A minibinder for an actinomycete response regulator

The surface this binder covers is a stretch of helices and neighbouring loops on a response regulator from Actinomycetota. It mixes small alanines and larger hydrophobic side chains with several arginines. The binder has 63 residues and presents two helices to it.

Target sequence: MPTIFLVADASWVKNDVHAALSLPGYSVHDHEDPRTLTETIAEIGPDLAVIDMQVANMGGMAMARALKEAALASDFPEIPVILLLDRSVDSFLAKRAAADAWVQKPFDAAEIRAAVSSVLTEEPAAGT

Starting binder: SKSKSEKLLLEVLKIFLEDLQEYIEYLKKLIESGNGGDDPTKPDYDEVVESYKSFKKFYEMFE

Folding the sequences together gives this model.
């Protein structure tokens, strides 16, 4: 059962992602604090991260980029990153953050499940 | 003292802010030449400046 690392602090985001993914059988772990991001991921070993761009007062893009940089620079695990965006035009930031996929808010369960499925079925290092 | 995550976020944010600042200068040149803001699939100048300010505010949390 894949483990999803959810980086978000808005209650509706957490509720909607949990509702979409916990049933039918992903394990979802919540995280809010940018100060412990890489340490917590190293401890939990998730299969992918879902990051709300608004987390910690608009820190989500930087946190996504930091995970990708950590994997390039060290033995930190490379995991797929899905960003939750406020507007479709924010996709240029998602690309600069090296996100593997993105979903625009508000989203439904099918959109989140499709994004998760797409990154879990592709080779993350070569998928561009 | 800063955690490993905080140090990494500071380094990443400096690079990201520099990238956005270069992109803002590019958009200013497009506007000055009469070509700015005519592509609906790309962000306009005000949107990139707003994003820059948000990242700078986030950077200041760790400084």
């Amino acid at each position: 059962m894949p483990t999803i690392f959810l980086v978000a602090d808005a209650s509706w985001v957490k509720n909607d992602v949990h509702a979409a993914l916990s049933l039918p059988g992903y394990s979802v772990h919540d995280h809010e604090d940018p100060r412990t991001l890489t340490e917590t991921i190293a401890e939990i070993g998730p299969d992918l991260a879902v990051i709300d761009m608004q987390v910690a007062n608009m820190g989500g893009m930087a946190m996504a980029r930091a995970l990708k940089e950590a994997a390039l620079a060290s033995d930190f695990p490379e995991i797929p990153v899905i960003l939750l965006l406020d507007r479709s035009v924010d996709s240029f930031l998602a690309k600069r953050a090296a996100a593997d996929a993105w979903v625009q808010k508000p989203f439904d369960a099918a959109e989140i499940r499709a994004a998760v499925s797409s990154v879990l079925t592709e080779e993350p290092a070569a998928g561009t | 003292s800063k955690s490993k995550s905080e140090k990494l976020l500071l380094e990443v944010l400096k690079i990201f802010l520099e990238d956005l600042q270069e992109y803002i200068e590019y958009l200013k040149k497009l506007i000055e030449s009469g070509n700015g803001g005519d592509d609906p699939t790309k962000p306009d100048y005000d949107e990139v400046v707003e994003s820059y300010k948000s990242f700078k505010k986030f950077y200041e949390m760790f400084e």

Every structure and binding change here comes from computer prediction, with nothing measured at the bench. Each round makes substitutions in the template, the best design so far. Positions refer to the binder, while residues written with a letter and number belong to the target unless marked as the binder's.

Q: Round 1 makes L to V at position 9, V to A at 12, F to M at 16 and D to E at 19. The leucine and valine lie around A66, the phenylalanine meets M61 and R96, and the aspartate pairs with R96. How does this change predicted affinity?

A: It probably raises it, and this becomes the template. The valine touches P34 and M63, the alanine A62, R65 and A66, and the methionine M61, A62 and R65. The glutamate forms salt bridges with R65 and R96. Less bulk may let the first helix sit more comfortably, though the credit is shared.

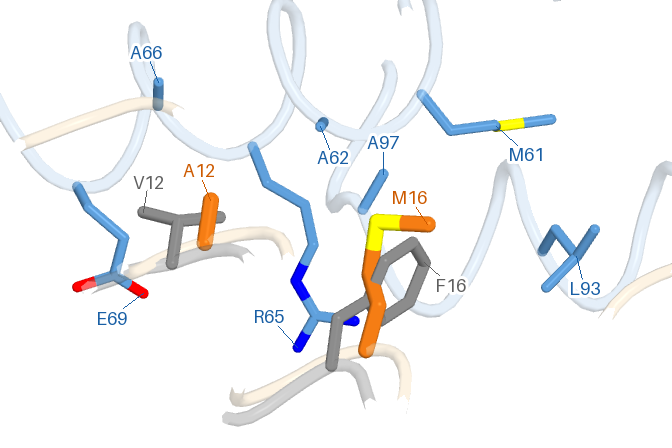
F to M at 16 and V to A at 12 near M61, A62, R65 and A66, with old side chains gray, new ones orange and target residues blue. Throughout, dashed lines are the polar contacts of just the one model drawn; the discussion ignores those that don't recur across predictions.

Q: Round 2 makes L to A at position 13, which rests on A62, and D to E at 44, which has no lasting contact. Does this cost us any predicted binding?

A: No, the model shows a gain, and both substitutions join the template. The alanine only grazes A62, the glutamate reaches V89, and the binder's M16 picks up R96 and A97. Either the extra room or the longer reach could be responsible.

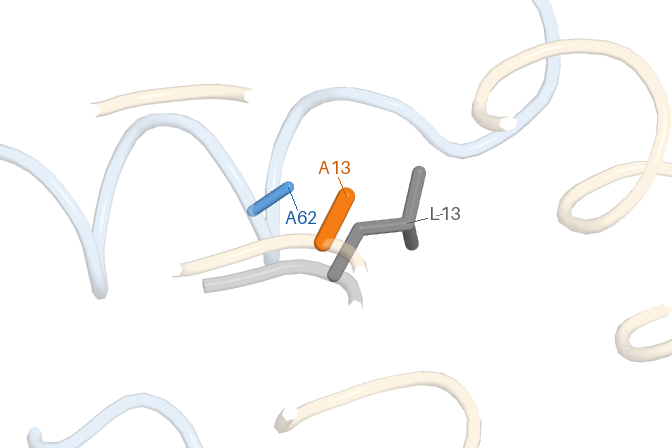
L to A at 13, beside A62.

Q: Round 3 makes A to G at position 12, against A62, R65 and A66, and F to N at 55, against M58, M61 and A62. Estimate whether binding improves, suffers or holds.

A: It likely holds, and the template stays. Both new residues make only faint contact, which suggests that the aromatic ring at 55 is dispensable.

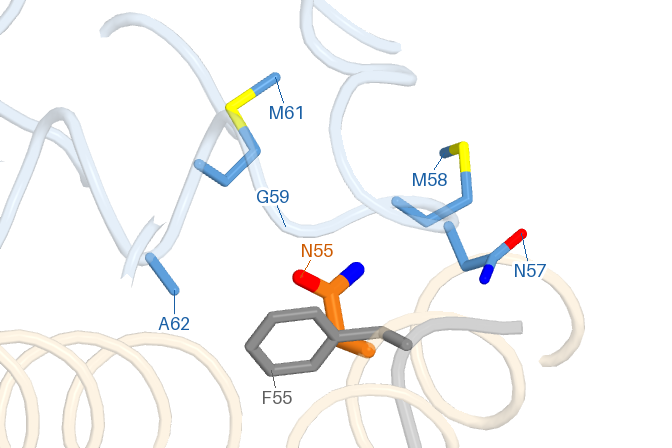
F to N at 55, near M58, M61 and A62.

Q: Round 4 makes L to G at position 8, A to M at 12, E to H at 47 and S to N at 51. The leucine brushes T38, A66 and A70, the alanine faces A62, R65 and A66, and the glutamate and serine bond to R87. What happens to predicted affinity?

A: It probably falls, so the template stays. The glycine just skims A66, the methionine extends to E69, and both histidine and asparagine hydrogen-bond to D90. The lost salt bridge to R87, bulk at 12 and a helix-loosening glycine are all suspects.

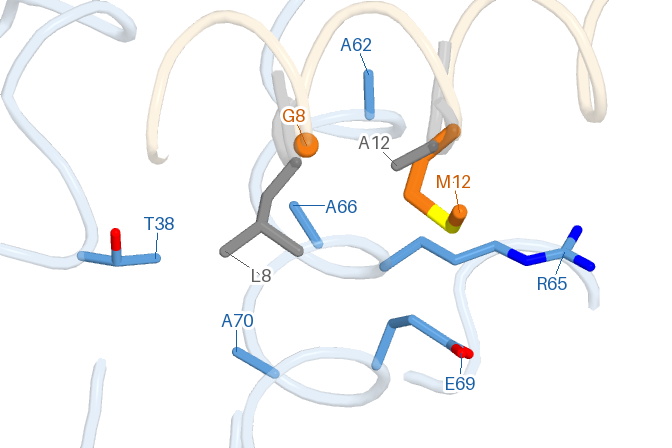
A to M at 12 and L to G at 8, near T38, A66, E69 and A70.

Q: Round 5 makes S to T at position 5 and A to K at 12. The serine hydrogen-bonds to the backbone of L37 and T38, and the alanine sits against A62, R65 and A66. Is there a cost in predicted binding?

A: Yes, a large predicted loss, and neither is kept. The threonine bonds to T38 and E39 but gives up the backbone bonds, while the lysine pairs with E69. Disturbed anchoring or crowding at 12 may outweigh that new salt bridge.

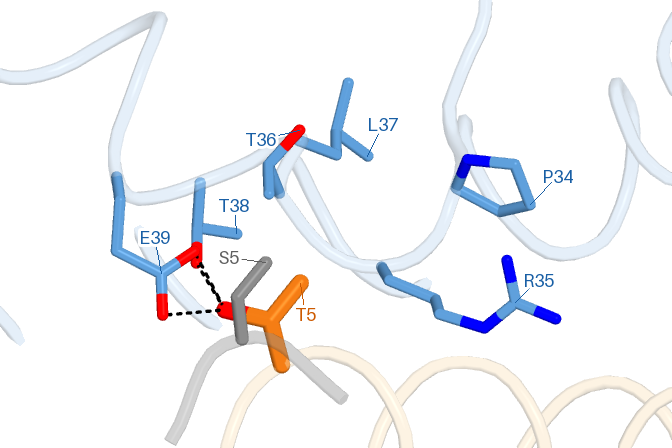
S to T at 5, beside T36, L37, T38 and E39.

Q: Round 6 makes S to W at position 3, V to K at 9, E to R at 44 and F to Y at 55. The serine brushes R35 and E39, and the valine P34, L37, A62 and A66. The glutamate touches V89, and the phenylalanine M58, M61 and A62. Is binding likely improved, impaired or maintained?

A: Likely impaired, and the template stays. The binder shifts, and its S5 loses its backbone hydrogen bonds. The tryptophan finds no stable partner, the lysine lies against R35, and the tyrosine bonds to the backbone of A56, N57 and G59. The arginine pairs with D90 but nears the positive R87. With the pose changed, the cause cannot be isolated.

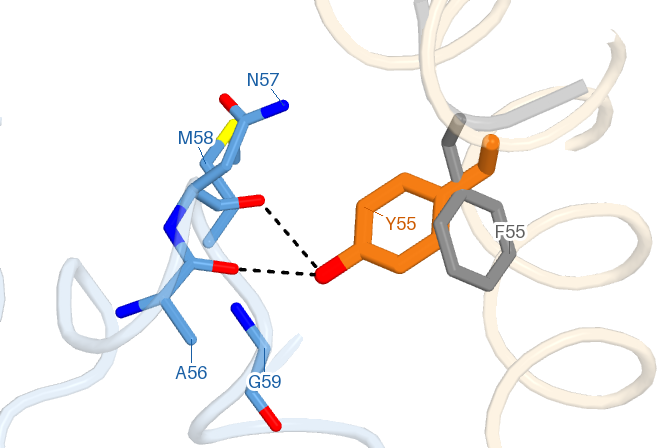
F to Y at 55 near A56, N57, M58 and G59, with the old binder overlaid on the new pose.

Q: Round 7 makes E to N at position 6, E to R at 19, E to K at 44 and S to G at 51. The glutamates respectively pair with R35, pair with R96 and touch V89, and the serine bonds to R87. How does predicted affinity respond?

A: It is probably unchanged, and the template stays. Those salt bridges and the serine's bond vanish, and the new arginine approaches the positive R65. Yet positions 6, 19 and 44 still touch R35, R96 and V89, so perhaps contact matters more than charge there.

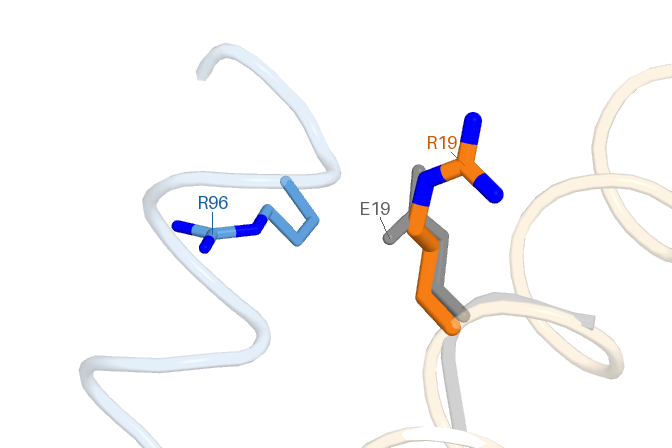
E to R at 19, beside R96.

Q: Round 8 makes only F to I at position 55, where the ring meets M58, M61 and A62. Does this cost any predicted binding?

A: No, binding is expected to hold, and the template stays. The isoleucine keeps only M58, again suggesting that the ring adds little.

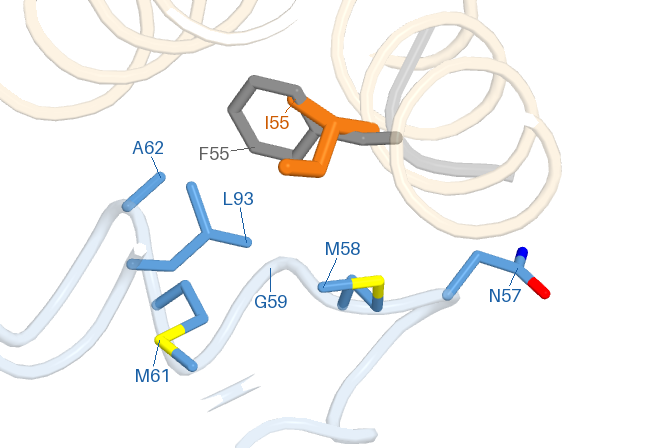
F to I at 55, near M58, M61 and A62.

Q: Round 9 makes M to F at position 16, where the methionine lies among M61, R65, R96 and A97. Estimate the effect on binding.

A: It is likely impaired, and severely, so methionine stays. The ring keeps those neighbours and adds A62, but the binder's A12 loses A66. A rigid ring may prop the helix away where a flexible chain fits.

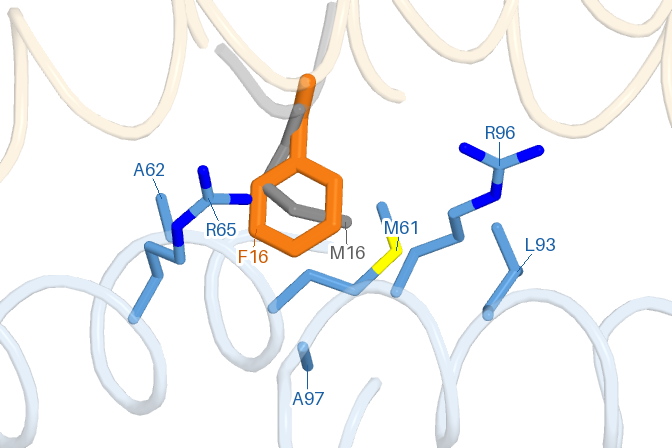
M to F at 16, among M61, A62, R65, R96 and A97.

Q: Round 10 makes F to L at position 55, replacing the ring against M58, M61 and A62. How does this change predicted affinity?

A: It probably raises it, giving a new template. The leucine only brushes M58 and A62, while the binder's V9 gains A66 and the binder's M61 gains N57. Shrinking alone cannot explain this, since isoleucine brings no predicted gain. Leucine's shape or its stronger preference for helices may help.

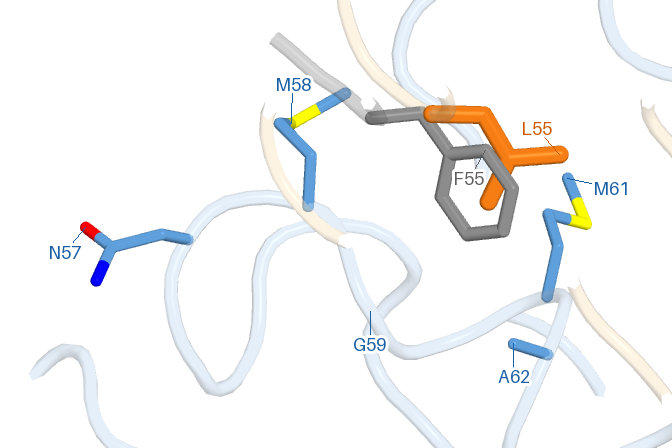
F to L at 55, near M58, M61 and A62.

Q: Round 11 makes L to W at position 20, which rests on F92 and L93, and S to L at 54, which touches M58. Do we pay for this in predicted binding?

A: Yes, the model shows a loss, and the template stays. The tryptophan leaves F92 and lies against M58, M61 and L93, the leucine adds N57, and the binder's A12 loses A62. The added bulk may pry the surfaces apart.

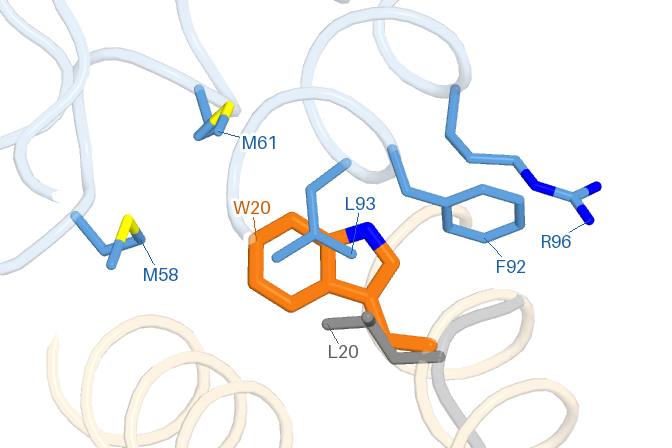
L to W at 20, near M58, M61, F92 and L93.

Q: Round 12 makes L to I at position 20, against F92 and L93, and Y to Q at 23, against F92. Would you expect binding to improve, suffer or hold?

A: It likely holds, and the template stays. The isoleucine retains L93 and the glutamine retains F92, which apparently needs no aromatic partner.

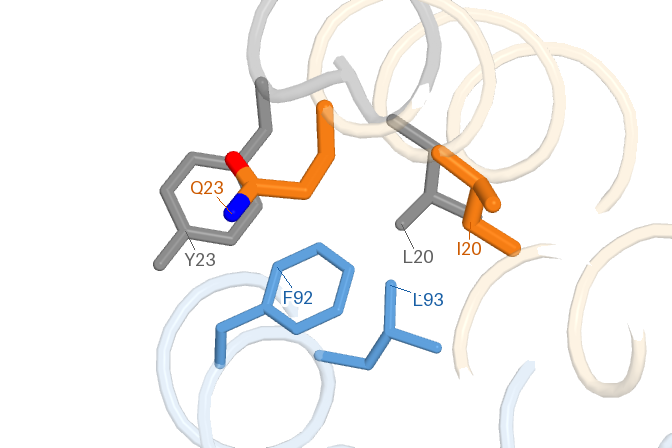
L to I at 20 and Y to Q at 23, beside F92 and L93.

Q: Round 13 makes Y to R at position 23, against F92, and V to L at 48, which just grazes V89. What happens to predicted affinity?

A: It probably rises, and both enter the template. The arginine lies against F92, and the leucine makes firm contact with V89. Arginine pairs well with aromatic rings and leucine has more hydrophobic reach than valine, so either could contribute.

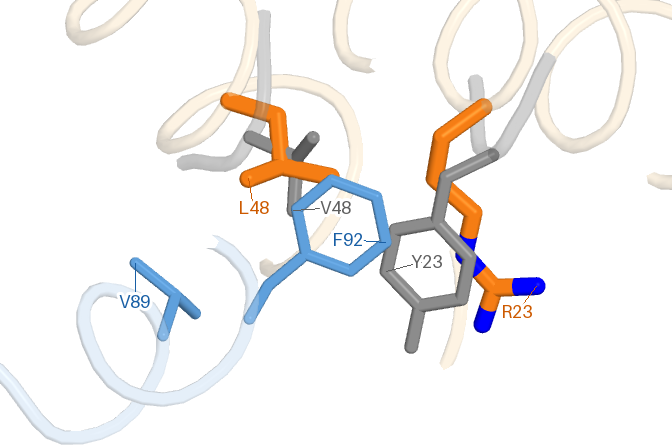
Y to R at 23 and V to L at 48, beside V89 and F92.

Q: Round 14 makes L to I at position 8, lightly touching T38, A66 and A70, and E to D at 50, lightly touching R87. Does this cost any predicted binding?

A: Yes, a loss is predicted, and neither is kept. The isoleucine settles against A66 and A70 and the aspartate still grazes R87, but the binder's V9 loses A62 and its M16 loses L93. The first helix may be seated differently.

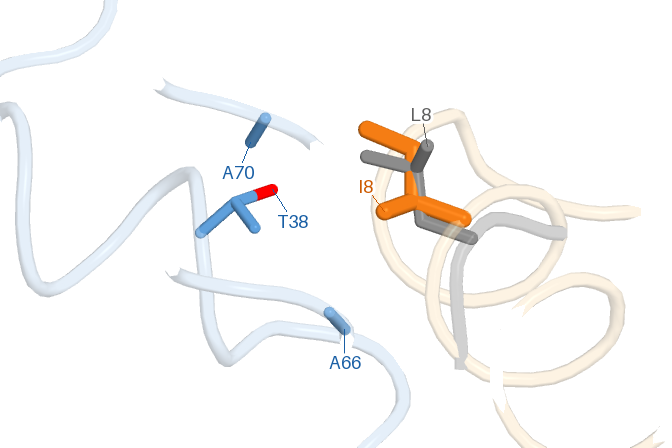
L to I at 8, near T38, A66 and A70.

Q: Round 15 makes L to I at position 8 alone, replacing the leucine that skims T38, A66 and A70. Estimate whether binding is improved, impaired or maintained.

A: Likely impaired, so leucine stays. The isoleucine meets A66, while the binder's L20 loses F92 and its S51 loses M58. This substitution is enough by itself, perhaps because branching next to the backbone suits this helix poorly.

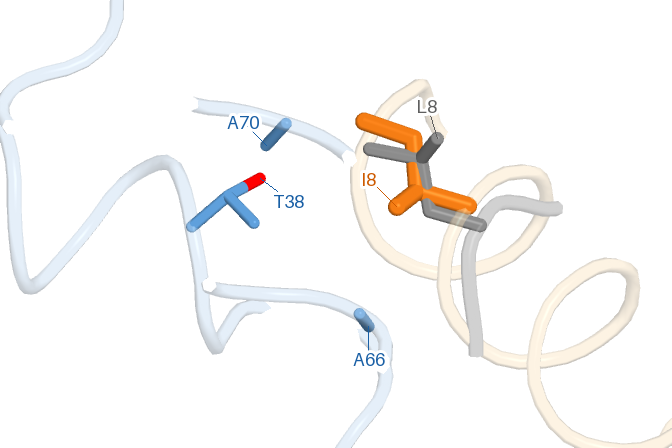
L to I at 8 as a single substitution, near T38, A66 and A70.

Q: Round 16 combines L to I at position 8, by T38, A66 and A70, with K to E at 42, which has no lasting target contact. How does predicted affinity change?

A: It probably drops, and the template stays. The glutamate finds no partner, and the isoleucine again meets A66 and A70 as contacts with A62 and L93 slip elsewhere. Position 8 is the likelier cause.

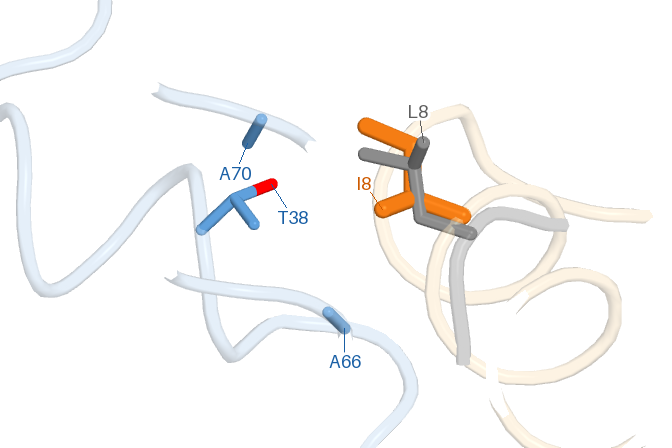
L to I at 8, facing T38, A66 and A70.

Q: Round 17 makes E to A at position 19, which in this template pairs with R65 and leans on R96. Is there a cost in predicted binding?

A: Yes, the model shows a loss, so glutamate stays. The alanine still touches R96 but cannot pair with R65, and the binder's V9 and L20 lose contacts. Since arginine is tolerated here amid the other substitutions of round 7, length may matter as well as charge.

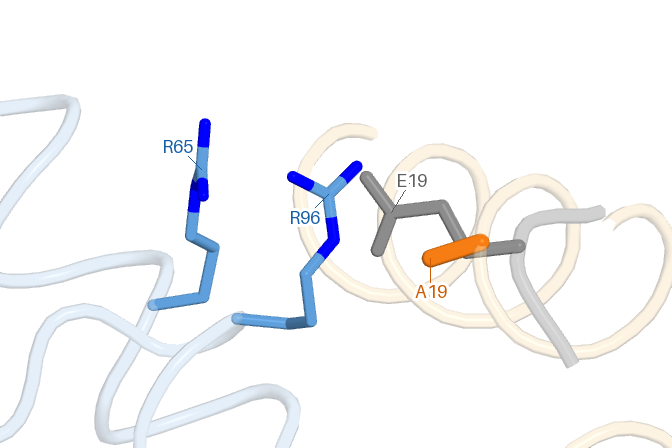
E to A at 19, near R65 and R96.

Q: Round 18 makes A to W at position 12, against A62, R65 and A66, and A to F at 13, just grazing A62. Estimate whether binding improves, suffers or holds.

A: It likely suffers badly, and neither is kept. The model cannot place the binder reliably, so no new contacts can be read. The rings probably find no room against the target's helix.

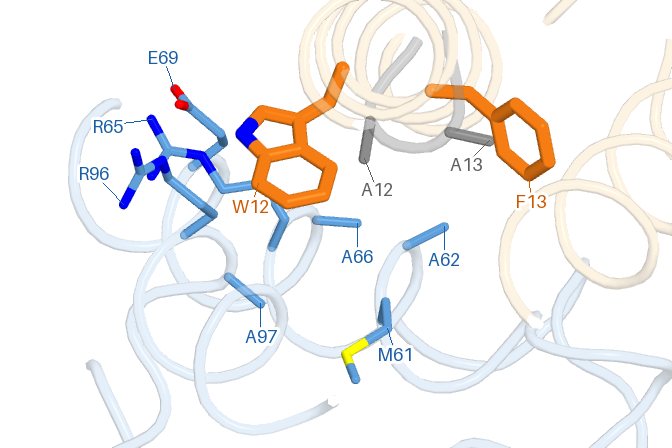
A to W at 12 and A to F at 13, near A62, R65 and A66.

The best design comes from round 13 and carries the substitutions of rounds 1, 2, 10 and 13. It is predicted to bind far better than the start, with a confidently modelled interface.

Final binder: SKSKSEKLVLEAAKIMLEELQERIEYLKKLIESGNGGDDPTKPEYDELVESYKSLKKFYEMFE

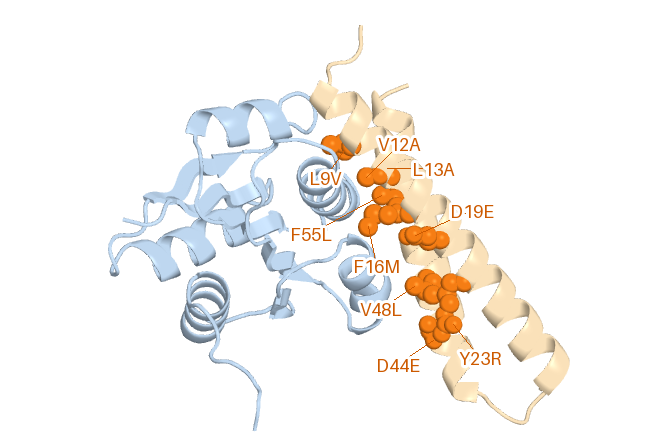
The final complex, with the target pale blue, the binder pale orange and side chains that differ from the start as orange spheres.

What does this target want? Along the binder's first helix, the predictions favor serine at 5 to hydrogen-bond with the backbone of P34, L37 and T38, leucine at 8, and compact residues facing A62 and A66: valine at 9 and alanine at 12 and 13. Position 16 suits a flexible methionine beside M61 and R65, and 19 a long glutamate reaching R65 and R96. Leucine at 20 and arginine at 23 cover F92.

On the second helix, the favored design sets glutamate at 44 and leucine at 48 against V89, glutamate at 47 and serine at 51 by R87, and leucine at 55 by M58. The phenylalanines at 58 and 62, never varied, meet P34.

The predictions argue most directly against phenylalanine at 16, isoleucine at 8 and alanine at 19. Bulky side chains at 12, 13 and 20 also look unfavorable, though they appear only alongside other substitutions. Overall, the modelled surface seems to reward a close fit more than added contacts.